The target was a PARP-type domain-containing protein from Sphingobacterium.

Target sequence: MTQMLSSKTLTAKKSHRCDFCGMPIDIGEQYNRSFNVGDSAFTWKSHIHCDKIVEKIIDWDDLDDGGCSSDDFWTHVAVEWEKINNKSSTGQSYRQMLDEVRKHHNI

Starting nanobody, numbered sequentially along the chain: EVQLQASGGGLVQAGGSLRLSCAASGRLSGFYVLAWFRQAPGKEREFVTAIIKIIGGTSYTDSVKGRFTISRDNAKNTVYLEMNSLKPEDTAVYYCATGRFTGDTTVSDPSSYDYWGQGTQVTVSS

Co-folded model of the target and the binder:
């Protein structure tokens, strides 16, 4: 069976949860859906902006065999936020950190 | 810009094994796919396997399942293709390739890949 591993940009017909940040993908919002079929079938849904953040701040070699979990995503976002702001991320809102990292990278 | 170096090809008897390497120079974001394609004389280039680390995924064409394994090396931006139980029909130039795995991407489609290595010859004798 050749290739069922693909990604598509879709418009949400219902609310989904982003597998990187855990926040909603709203009805009408464009998002990326990745999937593989077969014995190891998975579906992965993500905000377009979260994909762009991953592309900017996470290197291929930083990932392990299990991929980028939500915990991995937030660890990298927090580290990037600390670099941008030169201070600890302790106590910072996840939403604010994500927004500021997006703004810094024009995402 | 990314440059890819494929190596490890050679001549092997049917039933034998080889390990190919593909090393990338330059930065690969977490959204890059590393893949192997092959081209036999007189045939079109065909998909063999790919690894997509961001979602923890691998894909194999049916003719190599159970015989070939794609894996990563601890070295930066490097993957291996472990080829076992080789058959004469596996004879080809093997190319590694990389491209971004973003919206509207299919890993078996060569058009998904922006950077291609030179290729390494694998010859399997009867």
């Amino acid at each position: 069976m050749t290739q069922m591993l693909s990604s598509k940009t879709l418009t949400a017909k219902k609310s989904h949860r982003c597998d990187f940040c855990g926040m909603p993908i709203d009805i009408g919002e464009q998002y990326n859906r990745s999937f593989n079929v077969g014995d190891s079938a998975f579906t992965w849904k993500s905000h377009i902006h979260c994909d762009k953040i991953v592309e900017k701040i996470i290197d291929w070699d930083d990932l392990d065999d299990g991929g980028c979990s939500s915990d991995d995503f937030w660890t990298h976002v927090a580290v990037e936020w600390e670099k941008i702001n030169n201070k600890s991320s302790t106590g910072q809102s996840y939403r604010q950190m994500l927004d500021e990292v997006r703004k810094h990278h024009n995402i | 810009e990314v440059q890819l170096q494929a190596s490890g090809g050679g001549l092997v008897q049917a039933g034998g094994s080889l390990r190919l390497s593909c090393a990338a120079s330059g930065r690969l974001s977490g959204f890059y796919v590393l893949a192997w394609f092959r081209q036999a004389p007189g045939k079109e280039r065909e998909f063999v396997t790919a690894i997509i680390k961001i979602i923890g995924g691998t894909s194999y064409t049916d003719s190599v399942k159970g015989r070939f394994t794609i894996s990563r090396d601890n070295a930066k931006n490097t993957v291996y293709l472990e080829m076992n139980s080789l058959k004469p029909e596996d004879t080809a130039v093997y190319y590694c390739a990389t491209g971004r795995f973003t919206g509207d991407t299919t890993v078996s489609d060569p058009s998904s890949y922006d950077y291609w290595g030179q290729g390494t010859q694998v010859t399997v004798s009867s």

All structures and effects on binding described here came from computational prediction, not from laboratory measurement.

The first step was Arg27Tyr, in the binder's CDR1. Arg27 formed a salt bridge with target Asp59 and hydrogen-bonded to the backbone of target Glu55 and Lys56. The takeaway from the prediction was that binding deteriorated, so the starting design remained the running best. Tyrosine still reached Glu55 and Asp59, but the salt bridge and the bond to Lys56 were gone. A positive charge probably suited this acidic patch better than a neutral ring.

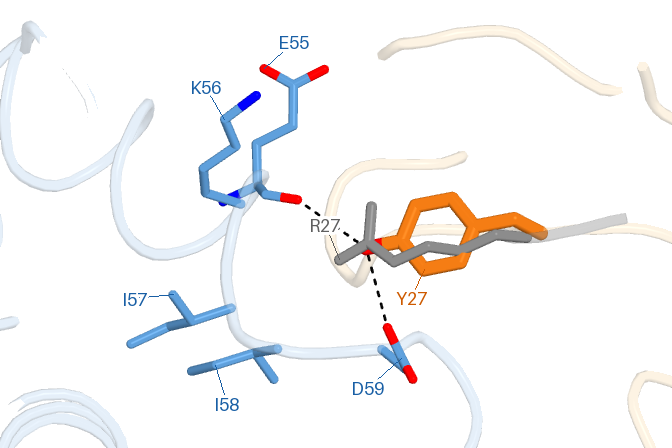
Arg27Tyr beside target residues Glu55 to Asp59, with the old side chain in gray, the new one in orange and the target's residues in blue. Dashes in these pictures mark polar contacts in a single prediction; the text goes by what most predictions agree on, which may be fewer bonds.

Next came Ser108Asn, at a CDR3 position with no steady contact with the target. With this mutation, recognition of the target was expected to continue unaltered, and it was not kept. Asparagine only grazed target Gln3, apparently too far out on the rim to matter.

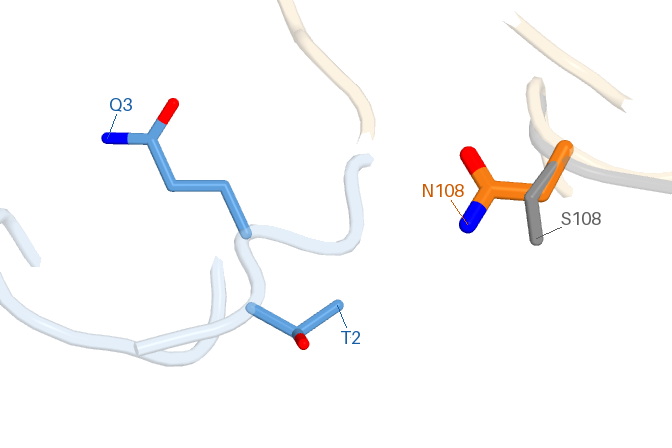
Ser108Asn near target Thr2 and Gln3.

Leu28Ile changed a CDR1 residue that lay against target Trp60 and shared a backbone hydrogen bond with it. The modelled complex was likely no different in strength from that of the running best, and leucine stayed. Isoleucine preserved both interactions, although the binder's framework residues Arg72 and Lys76 each lost a contact. An equally large hydrophobic side chain seemed to serve just as well.

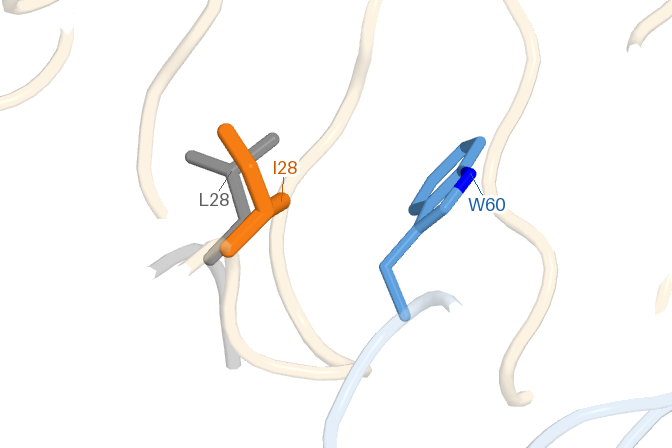
Leu28Ile next to target Trp60.

Gly30Phe, also in CDR1, replaced a residue whose backbone hydrogen-bonded to that of target Ile58. The variant was predicted to be a far worse binder than the running best and was dropped. The ring touched target Val54, Ile58, Leu63, Gly67 and Cys68, and the backbone bond survived, but binder Phe31 came away from target Phe20, and binder Lys53 stopped packing on target Leu63. The added bulk probably displaced neighbours that already fitted well.

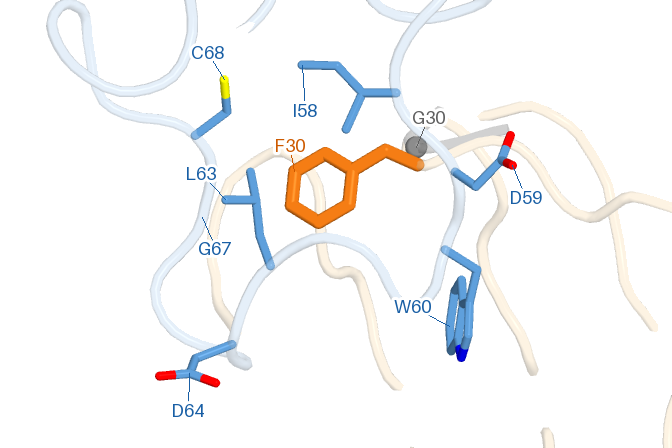
Gly30Phe among target Ile58, Trp60, Leu63, Gly67 and Cys68.

The following step combined Lys53Leu/Phe101Leu. In CDR2, Lys53 rested on target Trp60 and Leu63 and hydrogen-bonded to their backbone, while in CDR3, Phe101 covered target Leu5, Ser6, Ser7 and Ser34. With both in place, the binder was computed to bind about as before, and neither was carried forward. Leu53 lost the hydrogen bonds but lay against Trp60, Leu63 and Asp65, whereas Leu101 retained only Ser7. Each mutation may have been harmless, or a gain may have hidden a loss.

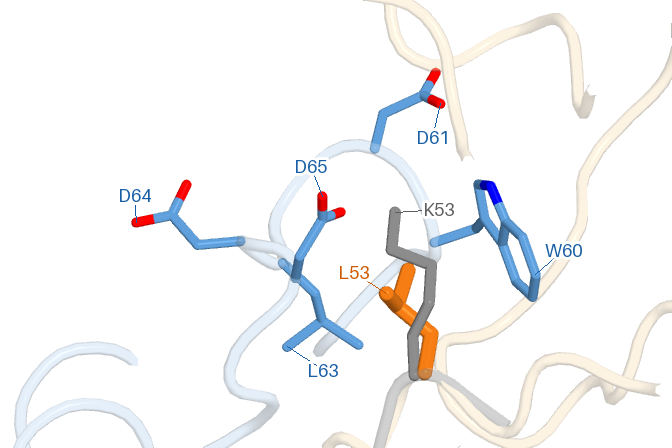
Lys53Leu with target Trp60, Asp61, Leu63, Asp64 and Asp65.

Ile52Met altered a CDR2 residue in contact with target Leu5. By the prediction, it probably made no difference to binding, so isoleucine was retained. Methionine met the same leucine, and binder Thr58 and Ser59 picked up hydrogen bonds to the target without evident benefit. Either hydrophobic side chain appeared adequate here.

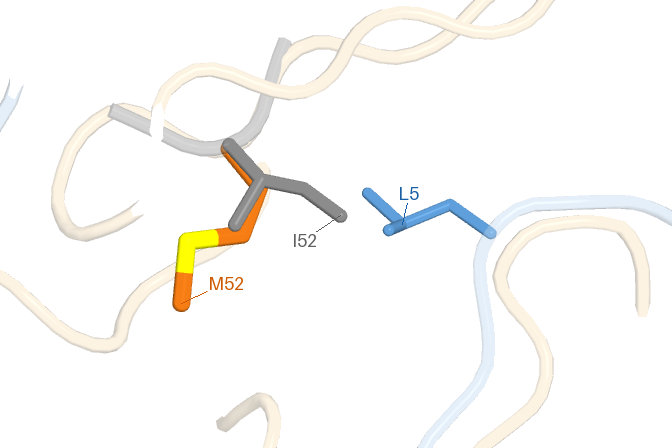
Ile52Met beside target Leu5.

Leu28Glu/Ser29Pro changed adjacent CDR1 residues, the leucine lying on target Trp60 and the serine on target Glu55. The computed takeaway was that binding deteriorated sharply, and the pair was discarded. Both new residues scarcely reached their partners, and the backbone bond from position 28 to Trp60 disappeared. Binder Arg27 and Tyr32 also lost hydrogen bonds to the target. A negative charge near an acidic surface, a loop distorted by proline, or both could have been responsible.

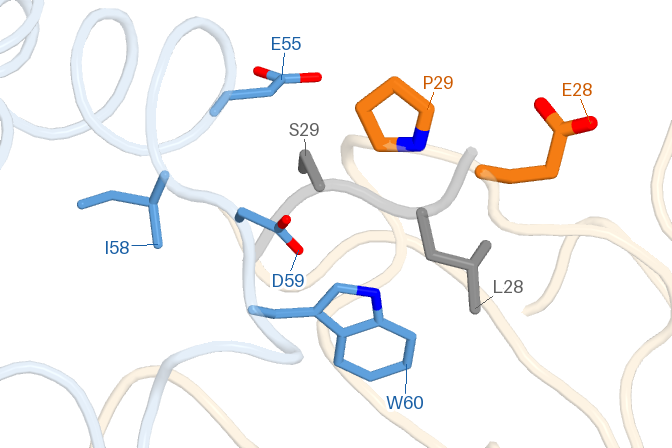
Leu28Glu/Ser29Pro facing target Glu55, Ile58, Asp59 and Trp60.

Leu34Val shortened another CDR1 side chain that touched target Trp60. Should it be made, the prediction ran, recognition would stay much the same, and the running best stood. Valine still reached the tryptophan, and binder Arg72 now leaned on it too while losing its bond to target Leu63. The site apparently tolerated a somewhat smaller hydrophobic residue.

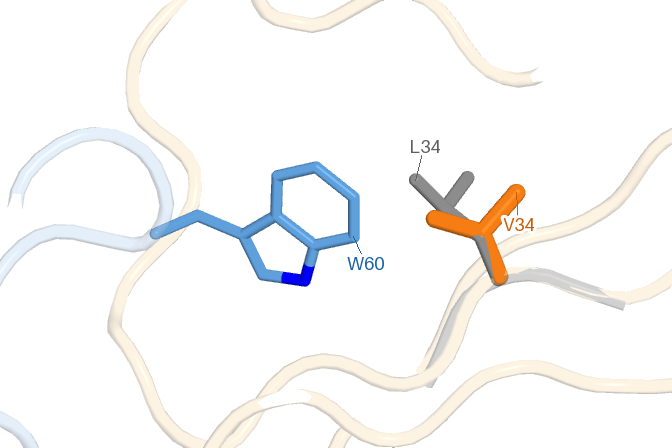
Leu34Val against target Trp60.

Thr106Gly removed a CDR3 side chain that only brushed target Leu5 and Ser6. The predicted complex was likely looser than with the running best, so threonine stayed. Glycine brushed the same residues, and the contacts offered little explanation. One possibility was that extra flexibility unsettled the flanking binder residues Thr105 and Val107, whose backbones paired with target Ser7 and Leu5.

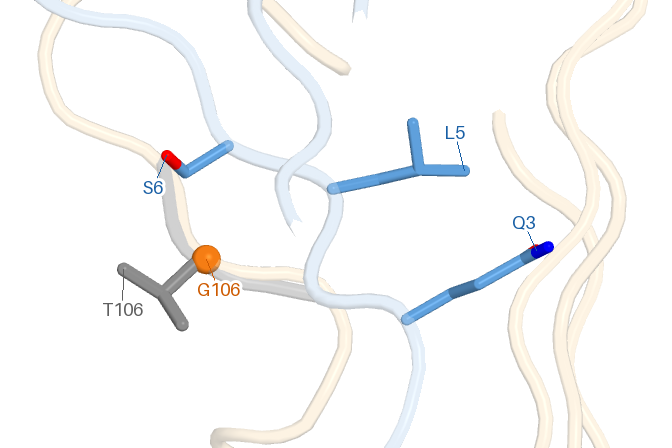
Thr106Gly near target Gln3, Leu5 and Ser6.

Ser29Met lengthened the CDR1 residue resting on target Glu55. In the model, this variant was as good a binder as the running best, which it did not replace. Methionine also rested on Glu55, while binder Arg27 lost its bond to that residue's backbone. The position seemed to have room for a longer side chain but little to offer it.

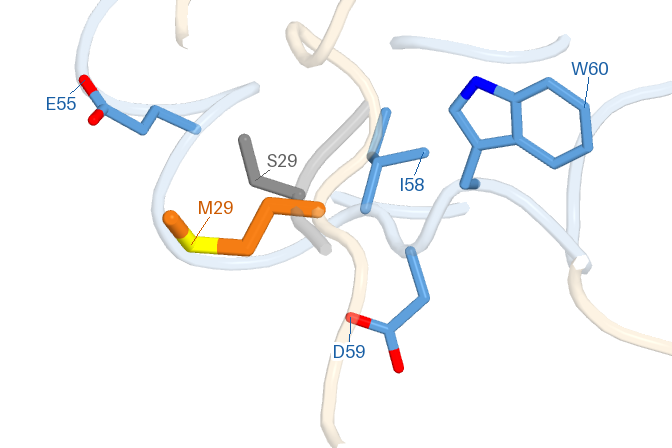
Ser29Met with target Glu55, Ile58, Asp59 and Trp60.

Ser108Leu placed a hydrophobic residue at the CDR3 position where serine had no lasting target contact. Once it was introduced, the binder was expected to bind as before, and it was set aside. Leucine merely skimmed target Thr2 and Gln3, probably burying too little surface to help.

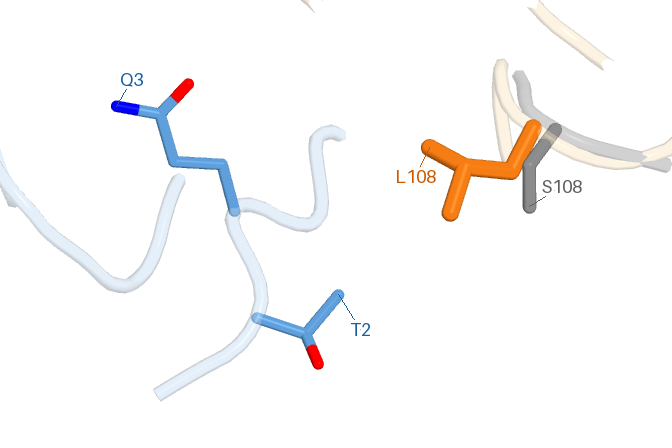
Ser108Leu near target Thr2 and Gln3.

Leu28Ser returned to the CDR1 leucine that packed against target Trp60 and bonded to its backbone. It probably impaired binding severely, according to the prediction, and was rejected. Serine still touched the tryptophan, but the backbone bond was lost, as were the contacts of binder Lys76 and Asn77 with target Asp61. Together with the isoleucine and glutamate variants, this suggested that a sizeable hydrophobic side chain held the loop in position for that bond.

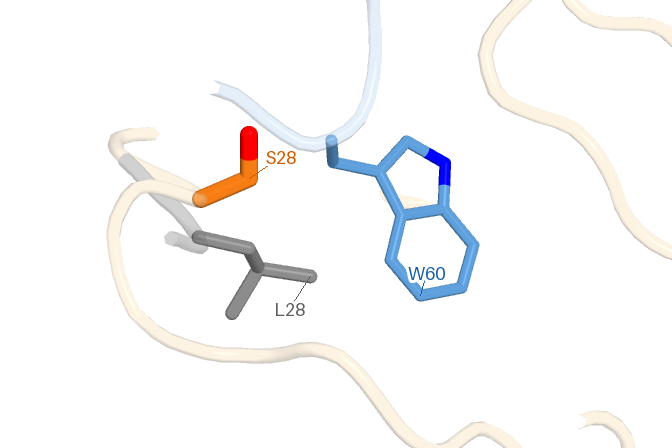
Leu28Ser next to target Trp60.

Ile55Leu moved the branch point of a CDR2 side chain that lay on target Trp44. The takeaway here was that predicted binding improved, and the variant became the running best. Leucine reached target Phe42 as well as Trp44. Binder Thr58 gained hydrogen bonds with target Asn36 and Ser40, and binder Ile51 met target Trp60, though Ser59 and Arg72 of the binder each lost a contact. Leucine's shape probably fitted the aromatic patch on the target's sheet more fully.

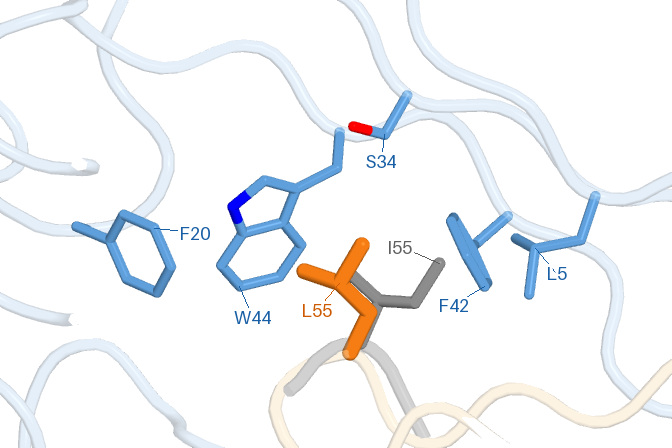
Ile55Leu among target Leu5, Phe20, Ser34, Phe42 and Trp44.

Ser108Asn was then tried on the new running best, where the serine lightly touched target Met4. Recognition of the target was predicted to continue unaltered, and only Ile55Leu was carried on. Asparagine touched Met4 just as lightly, in keeping with a peripheral position that was indifferent to the residues tried.

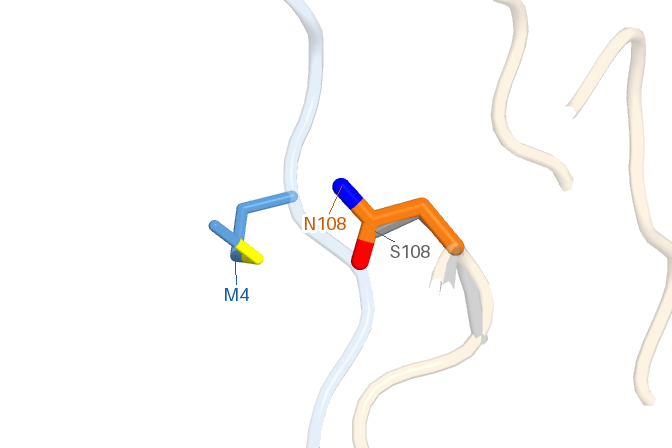
Ser108Asn near target Met4.

Thr106Ile exchanged a hydroxyl for an ethyl group on the CDR3 residue that skirted target Met4, Leu5 and Ser6. The modelled complex was likely far looser than with the running best, and the mutation was dropped. The binder took up a different pose, with Ile106 against target Gly91, Gln92 and Ser93. Since glycine had also fared poorly, threonine may have supported the loop's shape in a way its sparse contacts did not reveal.

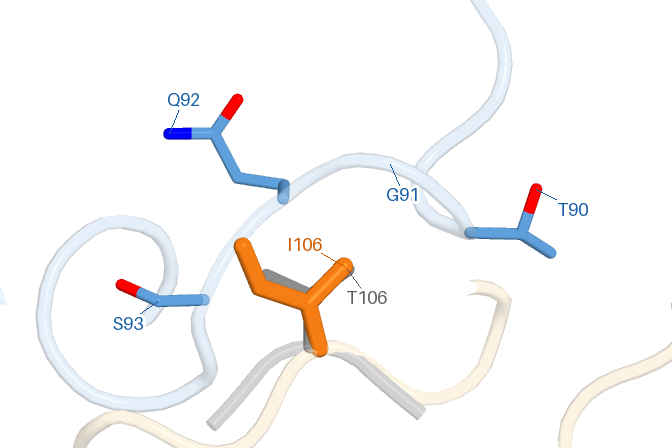
Thr106Ile by target Thr90, Gly91, Gln92 and Ser93, with the old binder laid onto the new pose.

Lys53Pro replaced the CDR2 lysine, which in the running best lay on target Trp60 and Leu63 and hydrogen-bonded to the Leu63 backbone. The variant was computed to be a better binder and became the running best, now carrying Lys53Pro/Ile55Leu. Proline kept the contact with Trp60, while binder Arg72 formed hydrogen bonds to the backbone of both Trp60 and Leu63. The compact ring may have stiffened CDR2 and left the arginine room to take over the lysine's polar role.

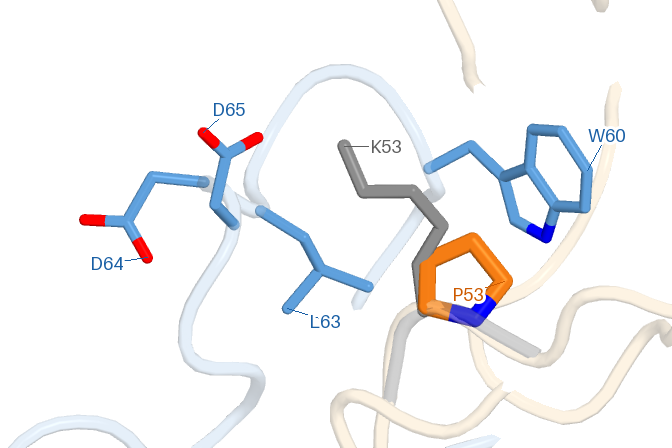
Lys53Pro with target Trp60, Leu63, Asp64 and Asp65.

Ile54Leu/Gly56Ala changed the CDR2 residues on either side of Leu55. Ile54 sat against target Phe20, Val54, Leu63 and Cys68, sharing a backbone bond with the cysteine, while Gly56 only grazed target Ser40, Asp65, Gly66 and Gly67. With the pair adopted, the binder was predicted to bind more tightly, and both were kept. Leu54 gave up Phe20 but held the other contacts, and Ala56 settled against Gly66. A better fit of the leucine, the added methyl group or a less flexible loop could have helped, but neither mutation was tested alone.

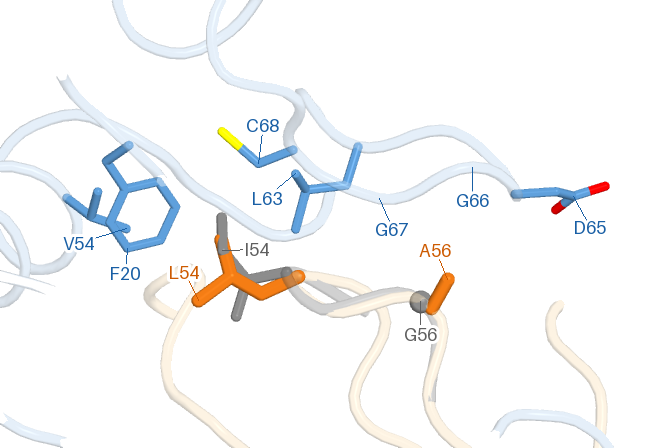
Ile54Leu/Gly56Ala among target Phe20, Val54, Leu63, Gly66 and Cys68.

The best design overall carried Lys53Pro/Ile54Leu/Ile55Leu/Gly56Ala, all in CDR2. It had a confidently modelled interface and was predicted to bind far better than the starting nanobody.

Final sequence: EVQLQASGGGLVQAGGSLRLSCAASGRLSGFYVLAWFRQAPGKEREFVTAIIPLLAGTSYTDSVKGRFTISRDNAKNTVYLEMNSLKPEDTAVYYCATGRFTGDTTVSDPSSYDYWGQGTQVTVSS

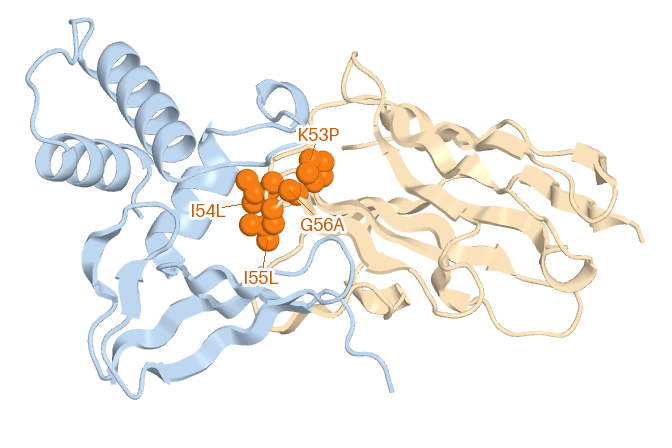
The whole final complex, with the target in pale blue, the binder in pale orange and the side chains that differ from the start as orange spheres.

Against this target, the predictions favored a binder that surrounded target Trp60 with nonpolar side chains: leucine or isoleucine at binder position 28, leucine or valine at 34, proline at 53 and the framework's Val79. They favored keeping Gly30 small and Arg27 positive, opposite target Asp59. Binder Phe31, on target Phe20 and Val54, and Arg100, paired with target Glu55, also contributed contacts but were never varied.

The predicted gains came from modest reshaping of CDR2, with leucine at 55 on target Phe42 and Trp44, and leucine at 54 together with alanine at 56 along the target's Leu63 to Cys68 loop. In CDR3, the models retained backbone pairing with target Leu5 and Ser7 and preferred threonine at 106. The binder's Ser29Met, Ile52Met and mutations at 108 changed little. The predictions argued against a bulky ring at binder position 30, loss of the charge at 27, serine at 28, the Leu28Glu/Ser29Pro pair, and either glycine or isoleucine at 106.